Engineer: Which surface does the nanobody cover on our target, the HTH LysR-type domain-containing protein from Mycobacterium kansasii?

The target sequence is MPLSSRMPELASFEIFLAIAQTGSLGGAARELGLTQQAVSKRLAAMEAQVGVTLAARTTRGSQLTPAGVVVAEWAARLLDVASEVDAGLGALRKEGRERIKVVASQTIAEQLMPHWLLSLQDAARRRGDSAPR

The starting nanobody is QVQLVESGGGLVQAGGSLRLSCTASGRDFSELNFAWFRQAPGKERDRVSAILRSGRSTWYHDSVKGRFTISRDNAKNTVYLQMNSLKPEDTAVYYCAARSSVNIVRPEDLDYWGQGTQVTVSS

Analyst: It covers a largely helical face, from target Gln21 to Gly23 across to Ala72, Glu73 and Asp80, with Arg30, Glu31 and the loop residue Arg60 also involved. CDR2, CDR3 and some framework residues make the contacts. Numbering is sequential along each chain, not an antibody scheme. The complexes are models, and every binding outcome drawn from them is a prediction rather than a measurement.

Engineer: Binder Arg56, in CDR2, rests against target Asp80. Does p.Arg56Glu weaken or strengthen the association?

Analyst: It weakens the predicted association greatly, and no reliable pose emerges. Reversing the charge beside the target's acidic Asp80 and Glu84 probably causes repulsion.

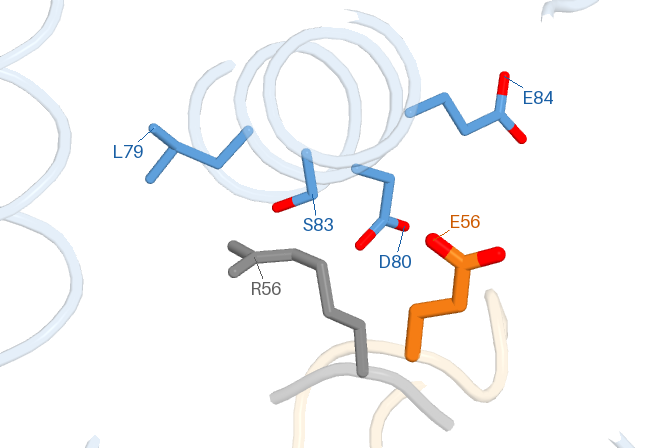
The edit p.Arg56Glu near target Leu79, Asp80, Ser83 and Glu84, with the old side chain gray, the new one orange and target residues blue. Dashes in these pictures mark polar contacts in a single prediction; a bond that most other predictions lack is treated as absent in the text.

Engineer: Binder Ser101, in CDR3, hydrogen-bonds to target Glu73. Is p.Ser101Arg worse at binding than the working design?

Analyst: No, it is predicted to be equivalent. Arginine gives up that bond and lies against target Val69, perhaps an even trade.

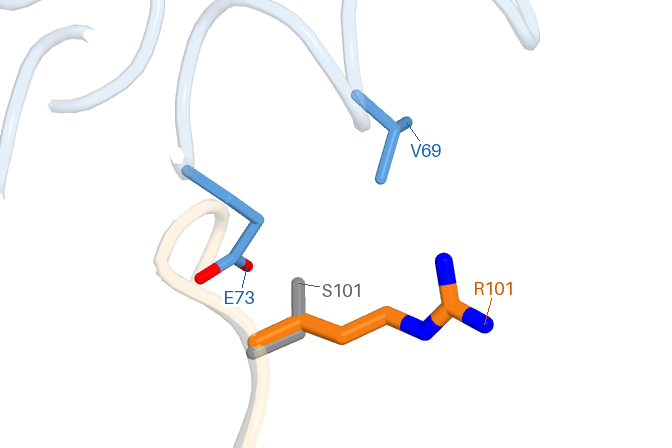
The edit p.Ser101Arg with target Val69 and Glu73.

Engineer: In CDR2, binder Arg53 forms a salt bridge with target Glu73 but sits near target Arg77. Is p.Arg53Gln neutral?

Analyst: Yes, neutral in the prediction. Glutamine makes no lasting contact, and binder Val102 loses its backbone hydrogen bond to Glu73. Relief from repulsion by Arg77 may offset those losses.

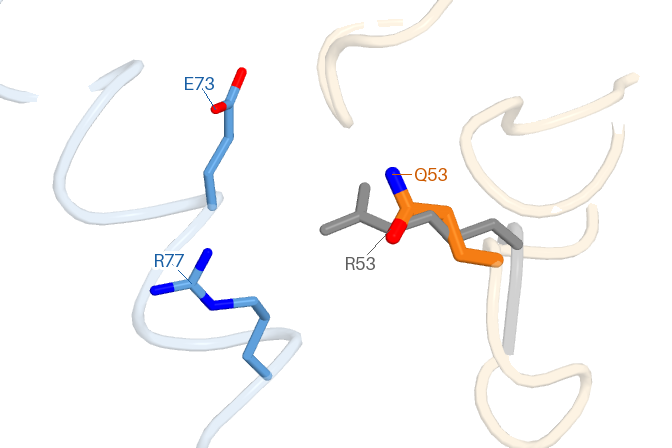
The edit p.Arg53Gln with target Glu73 and Arg77.

Engineer: Binder Ser100, in CDR3, only grazes target Glu73. What does p.Ser100Lys do to affinity?

Analyst: Computed affinity holds steady. Lysine also just grazes Glu73, apparently too loosely for its charge to help, while binder Leu52 settles against target Gln21.

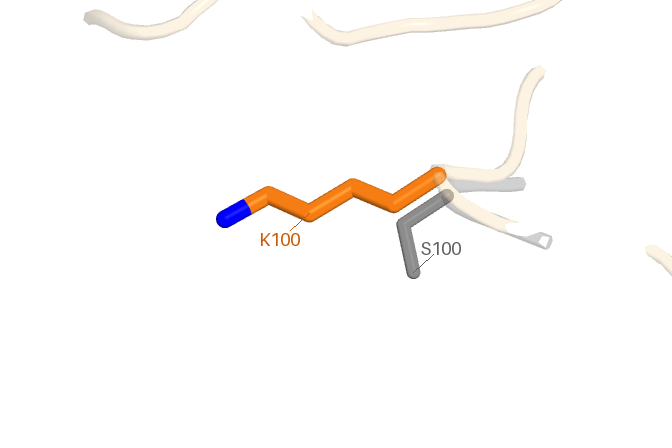
The edit p.Ser100Lys, with no target residue close enough to draw.

Engineer: Binder Val102, in CDR3, packs against target Ala72 and Glu73, and its backbone hydrogen-bonds to Glu73. Does p.Val102Asn strengthen or weaken binding?

Analyst: It weakens modelled binding sharply, leaving no trustworthy pose. Valine offers the helix a compact nonpolar surface, whereas a polar amide would probably shed water there without finding good partners.

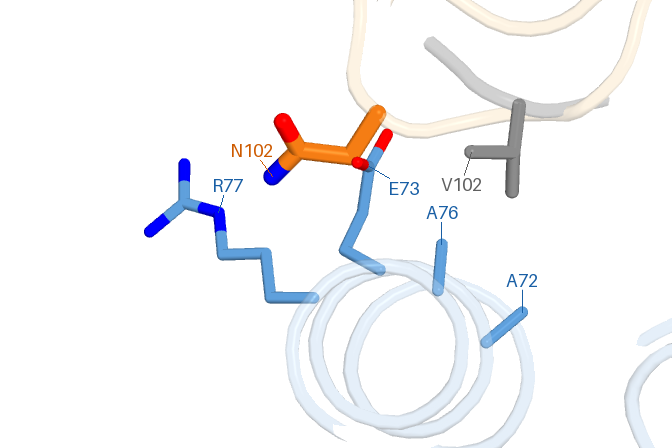
The edit p.Val102Asn laid onto the earlier design's pose, with target Ala72, Glu73, Ala76 and Arg77.

Engineer: Binder Thr58, in CDR2, has no consistent target contact. Is p.Thr58Ser a worse binder?

Analyst: Yes, it is predicted to be worse, and its placement is uncertain. Contacts don't explain this, though threonine's branched side chain may help hold CDR2 in shape.

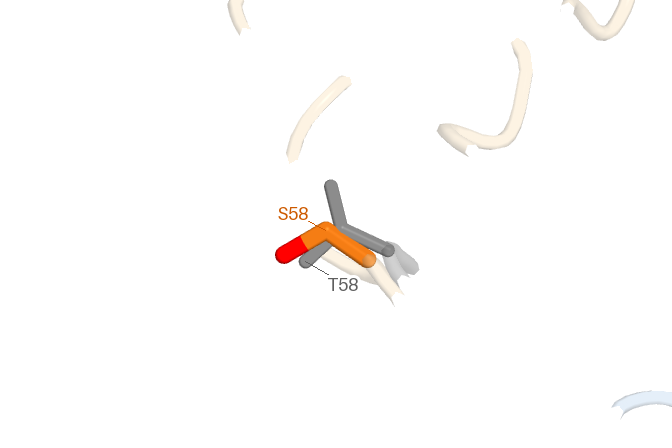
The edit p.Thr58Ser, with no target residue within drawing range.

Engineer: This round returns to binder Ser100, at the fringe of target Glu73. Is p.Ser100Thr a neutral change?

Analyst: Yes, it is expected to be neutral. Threonine stays just as peripheral, and binder Arg53 no longer sits close to target Arg77. With lysine also tolerated, position 100 seems to contribute little.

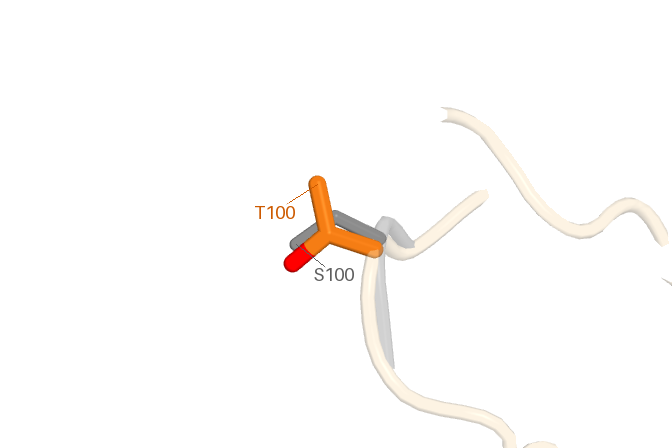
The edit p.Ser100Thr, with no target residue near enough to show.

Engineer: Binder Leu52, in CDR2, lightly brushes target Gln21 and Ala76. How does p.Leu52Ile affect affinity?

Analyst: It lowers predicted affinity a great deal, with no dependable pose. Such light contacts hardly account for that. Isoleucine branches nearer the backbone, which may crowd the loop.

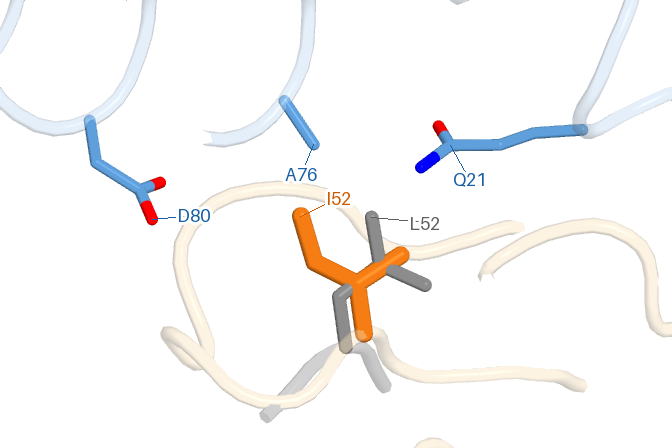
The edit p.Leu52Ile with target Gln21, Ala76 and Asp80.

Engineer: Binder Ser101 still has its hydrogen bond to target Glu73. Does p.Ser101Glu weaken or strengthen the association?

Analyst: It does neither in the model. Glutamate leans on target Val69, as arginine does. Opposite charges faring alike suggests that neither charge nor serine's bond is decisive here.

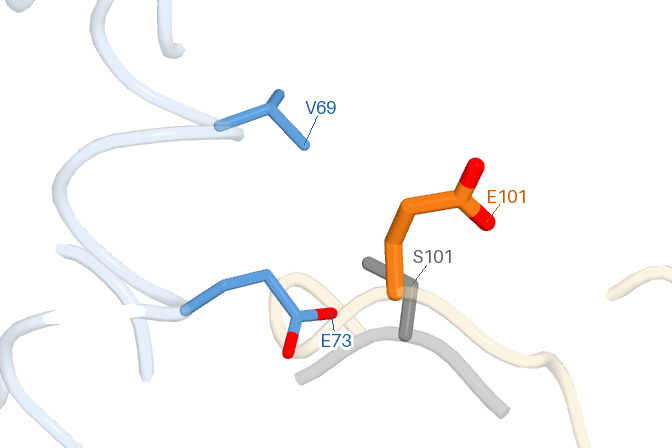
The edit p.Ser101Glu with target Val69 and Glu73.

Engineer: Binder Val105, in CDR3, lies against target Gln21, Thr22 and Gly23. Does p.Val105Met bind worse than the working design?

Analyst: Yes, it is predicted to be far worse, and the complex has no convincing arrangement. Methionine is also hydrophobic, so its extra length is the likely problem where the helix ends.

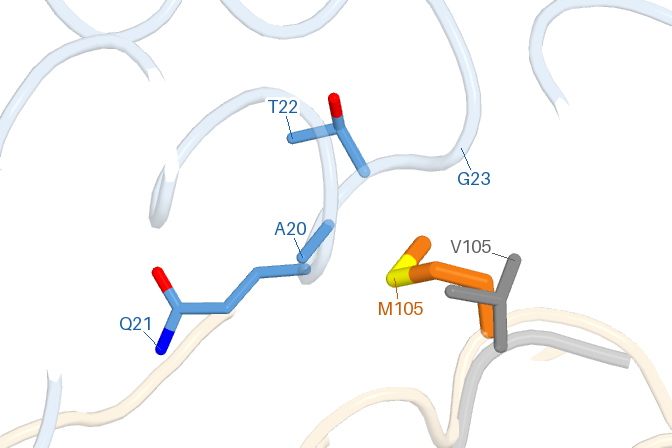
The edit p.Val105Met with target Ala20, Gln21, Thr22 and Gly23.

Engineer: Back at binder Arg56, which rests on target Asp80, is p.Arg56Tyr neutral for binding?

Analyst: No, it is predicted to be detrimental. Tyrosine packs against target Leu79 and Ser83, but that apparently cannot replace a positive charge beside an acidic patch. This fits glutamate, which reverses the charge and fares worse still.

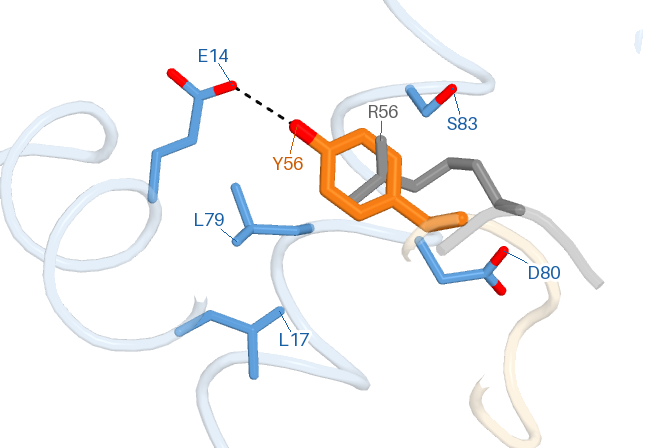
The edit p.Arg56Tyr with target Glu14, Leu17, Leu79, Asp80 and Ser83.

Engineer: Binder Ser57, in CDR2, makes only glancing contact with target Leu17 and Gln21. What does p.Ser57Arg do to affinity?

Analyst: It raises computed affinity, and the variant becomes the working design. Arginine packs against target Leu17 and Leu79, forms a salt bridge with Asp80, and hydrogen-bonds to Ser83 and the Leu79 backbone. Its long stem and charged tip seem to suit this mixed nonpolar and acidic surface. Binder Asn103 also gains contact with target Leu64.

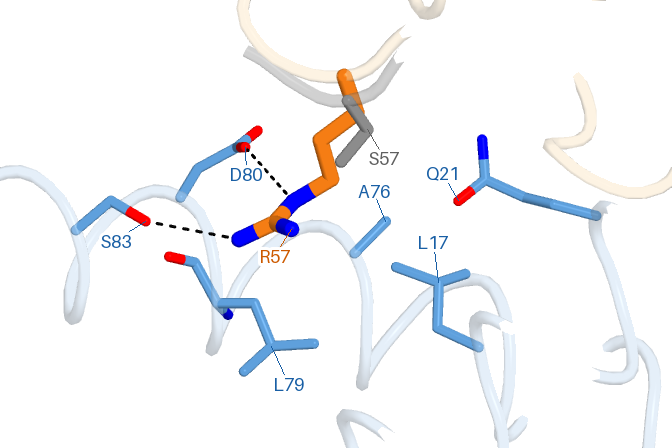
The edit p.Ser57Arg with target Leu17, Gln21, Ala76, Leu79, Asp80 and Ser83.

Engineer: With Arg57 in place, binder Leu52 still just skims target Gln21 and Ala76. Does p.Leu52Ala strengthen or weaken binding?

Analyst: It weakens predicted binding. Alanine keeps no stable target contact. Since both a smaller side chain and leucine's own isomer lose ground, leucine's particular shape probably fills space or supports the loop.

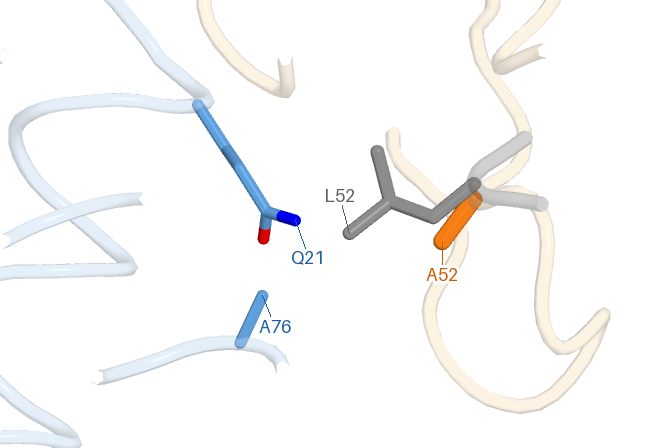
The edit p.Leu52Ala with target Gln21 and Ala76.

Engineer: Binder Arg106, in CDR3, sits near the like charge of target Arg60. Is p.Arg106Leu worse at binding?

Analyst: No, the prediction is about the same. Leucine packs against Arg60, yet removing the repulsion and adding a modest contact seems insufficient for a gain. Arg106 stays.

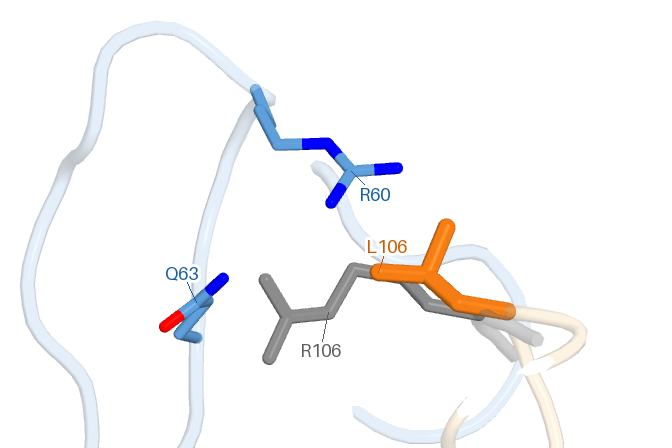
The edit p.Arg106Leu with target Arg60 and Gln63.

Engineer: Binder Asn103, in CDR3, now touches target Leu64. Is p.Asn103Tyr a neutral edit?

Analyst: No, it is predicted to be beneficial, and it joins Arg57 in the working design. Tyrosine packs against target Ala20 and Leu64 and hydrogen-bonds to the Leu64 backbone. A ring with a polar tip plausibly suits this nonpolar spot beside a strand. Meanwhile, binder Val105 loses its packing with target Gln21 and Thr22, and binder Arg106 is no longer near target Arg60.

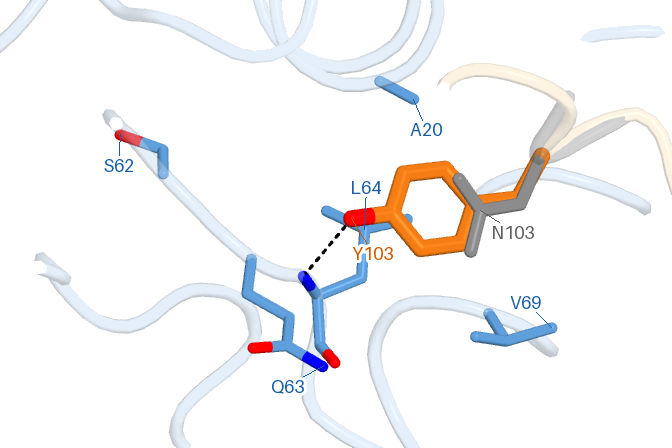
The edit p.Asn103Tyr with target Ala20, Ser62, Gln63, Leu64 and Val69.

Engineer: Binder Ser54, in CDR2, hydrogen-bonds to target Asp80. What does p.Ser54Asp do to affinity?

Analyst: It lowers the modelled affinity. Aspartate puts a negative charge beside Asp80, and repulsion probably displaces the hydrogen bond. Binder Arg56 switches its salt bridge from target Glu84 to Asp80, and binder Arg57 loses its packing with target Leu79. New contacts between binder Arg106 and target Gln63 don't compensate.

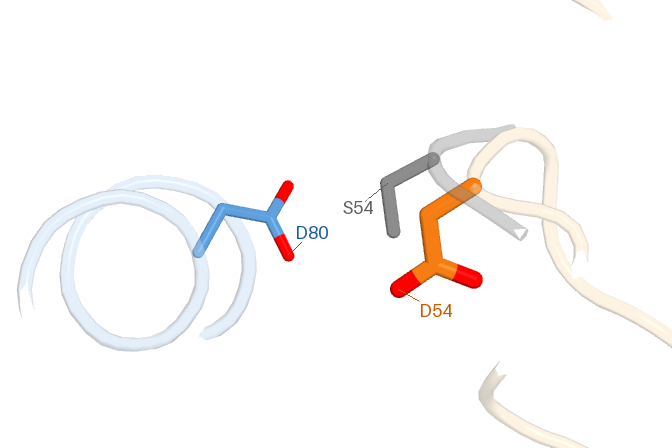
The edit p.Ser54Asp with target Asp80.

Engineer: In the working design, binder Arg106 scarcely reaches target Gln63. Does p.Arg106Trp weaken or strengthen the association?

Analyst: It strengthens the predicted association and is carried forward. Tryptophan packs against target Gly23 and Arg60, and binder Val105 regains contact with target Gln21. A broad ring may cover glycine's exposed backbone and arginine's flat tip better than leucine does, although the leucine variant lacks Tyr103, so the comparison is imperfect.

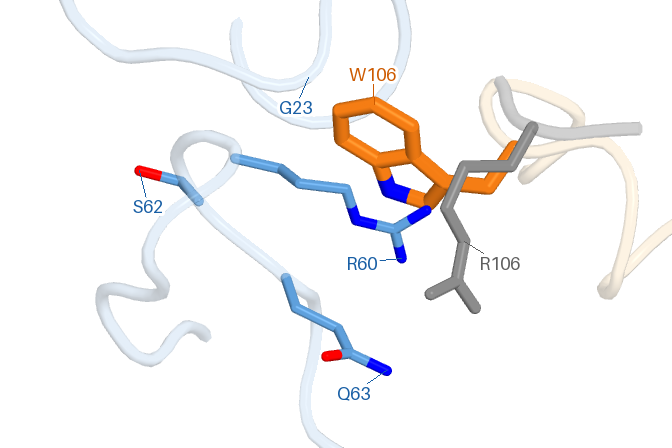
The edit p.Arg106Trp with target Gly23, Arg60, Ser62 and Gln63.

Engineer: Which design comes out best overall?

Analyst: It is p.Ser57Arg/p.Asn103Tyr/p.Arg106Trp, predicted to bind far better than the start, with a confidently modelled interface.

Its sequence is QVQLVESGGGLVQAGGSLRLSCTASGRDFSELNFAWFRQAPGKERDRVSAILRSGRRTWYHDSVKGRFTISRDNAKNTVYLQMNSLKPEDTAVYYCAARSSVYIVWPEDLDYWGQGTQVTVSS

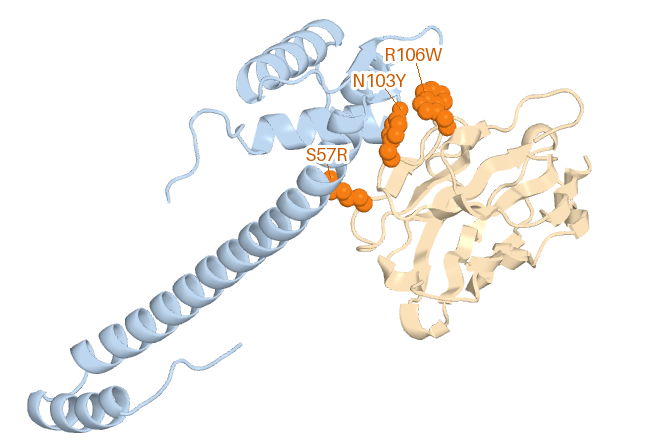
The whole final complex, with the target pale blue, the binder pale orange and the side chains that differ from the start as orange spheres.

Engineer: What does this target want from a binder?

Analyst: Along the target's acidic Asp80 and Glu84, the predictions favor arginine at binder positions 56 and 57, the latter also covering target Leu17 and Leu79, and a neutral hydrogen-bonding serine at 54. In CDR3 they favor compact valines at 102 and 105, tyrosine at 103 against target Ala20, Leu64 and Val69, and tryptophan at 106 over target Gly23 and Arg60.

The final model also keeps salt bridges from binder Asp62, Lys65 and Glu108 to target Arg30, Glu31 and Arg60 respectively, though no edit probes them. Binder positions 53, 100 and 101 tolerate the substitutions tried, without gain.

The predictions argue against acidic side chains at binder 54 or 56, losing the positive charge at 56, a polar amide at 102 and a longer chain at 105. They also favor keeping binder Leu52 and Thr58, where even conservative edits are costly despite little direct contact.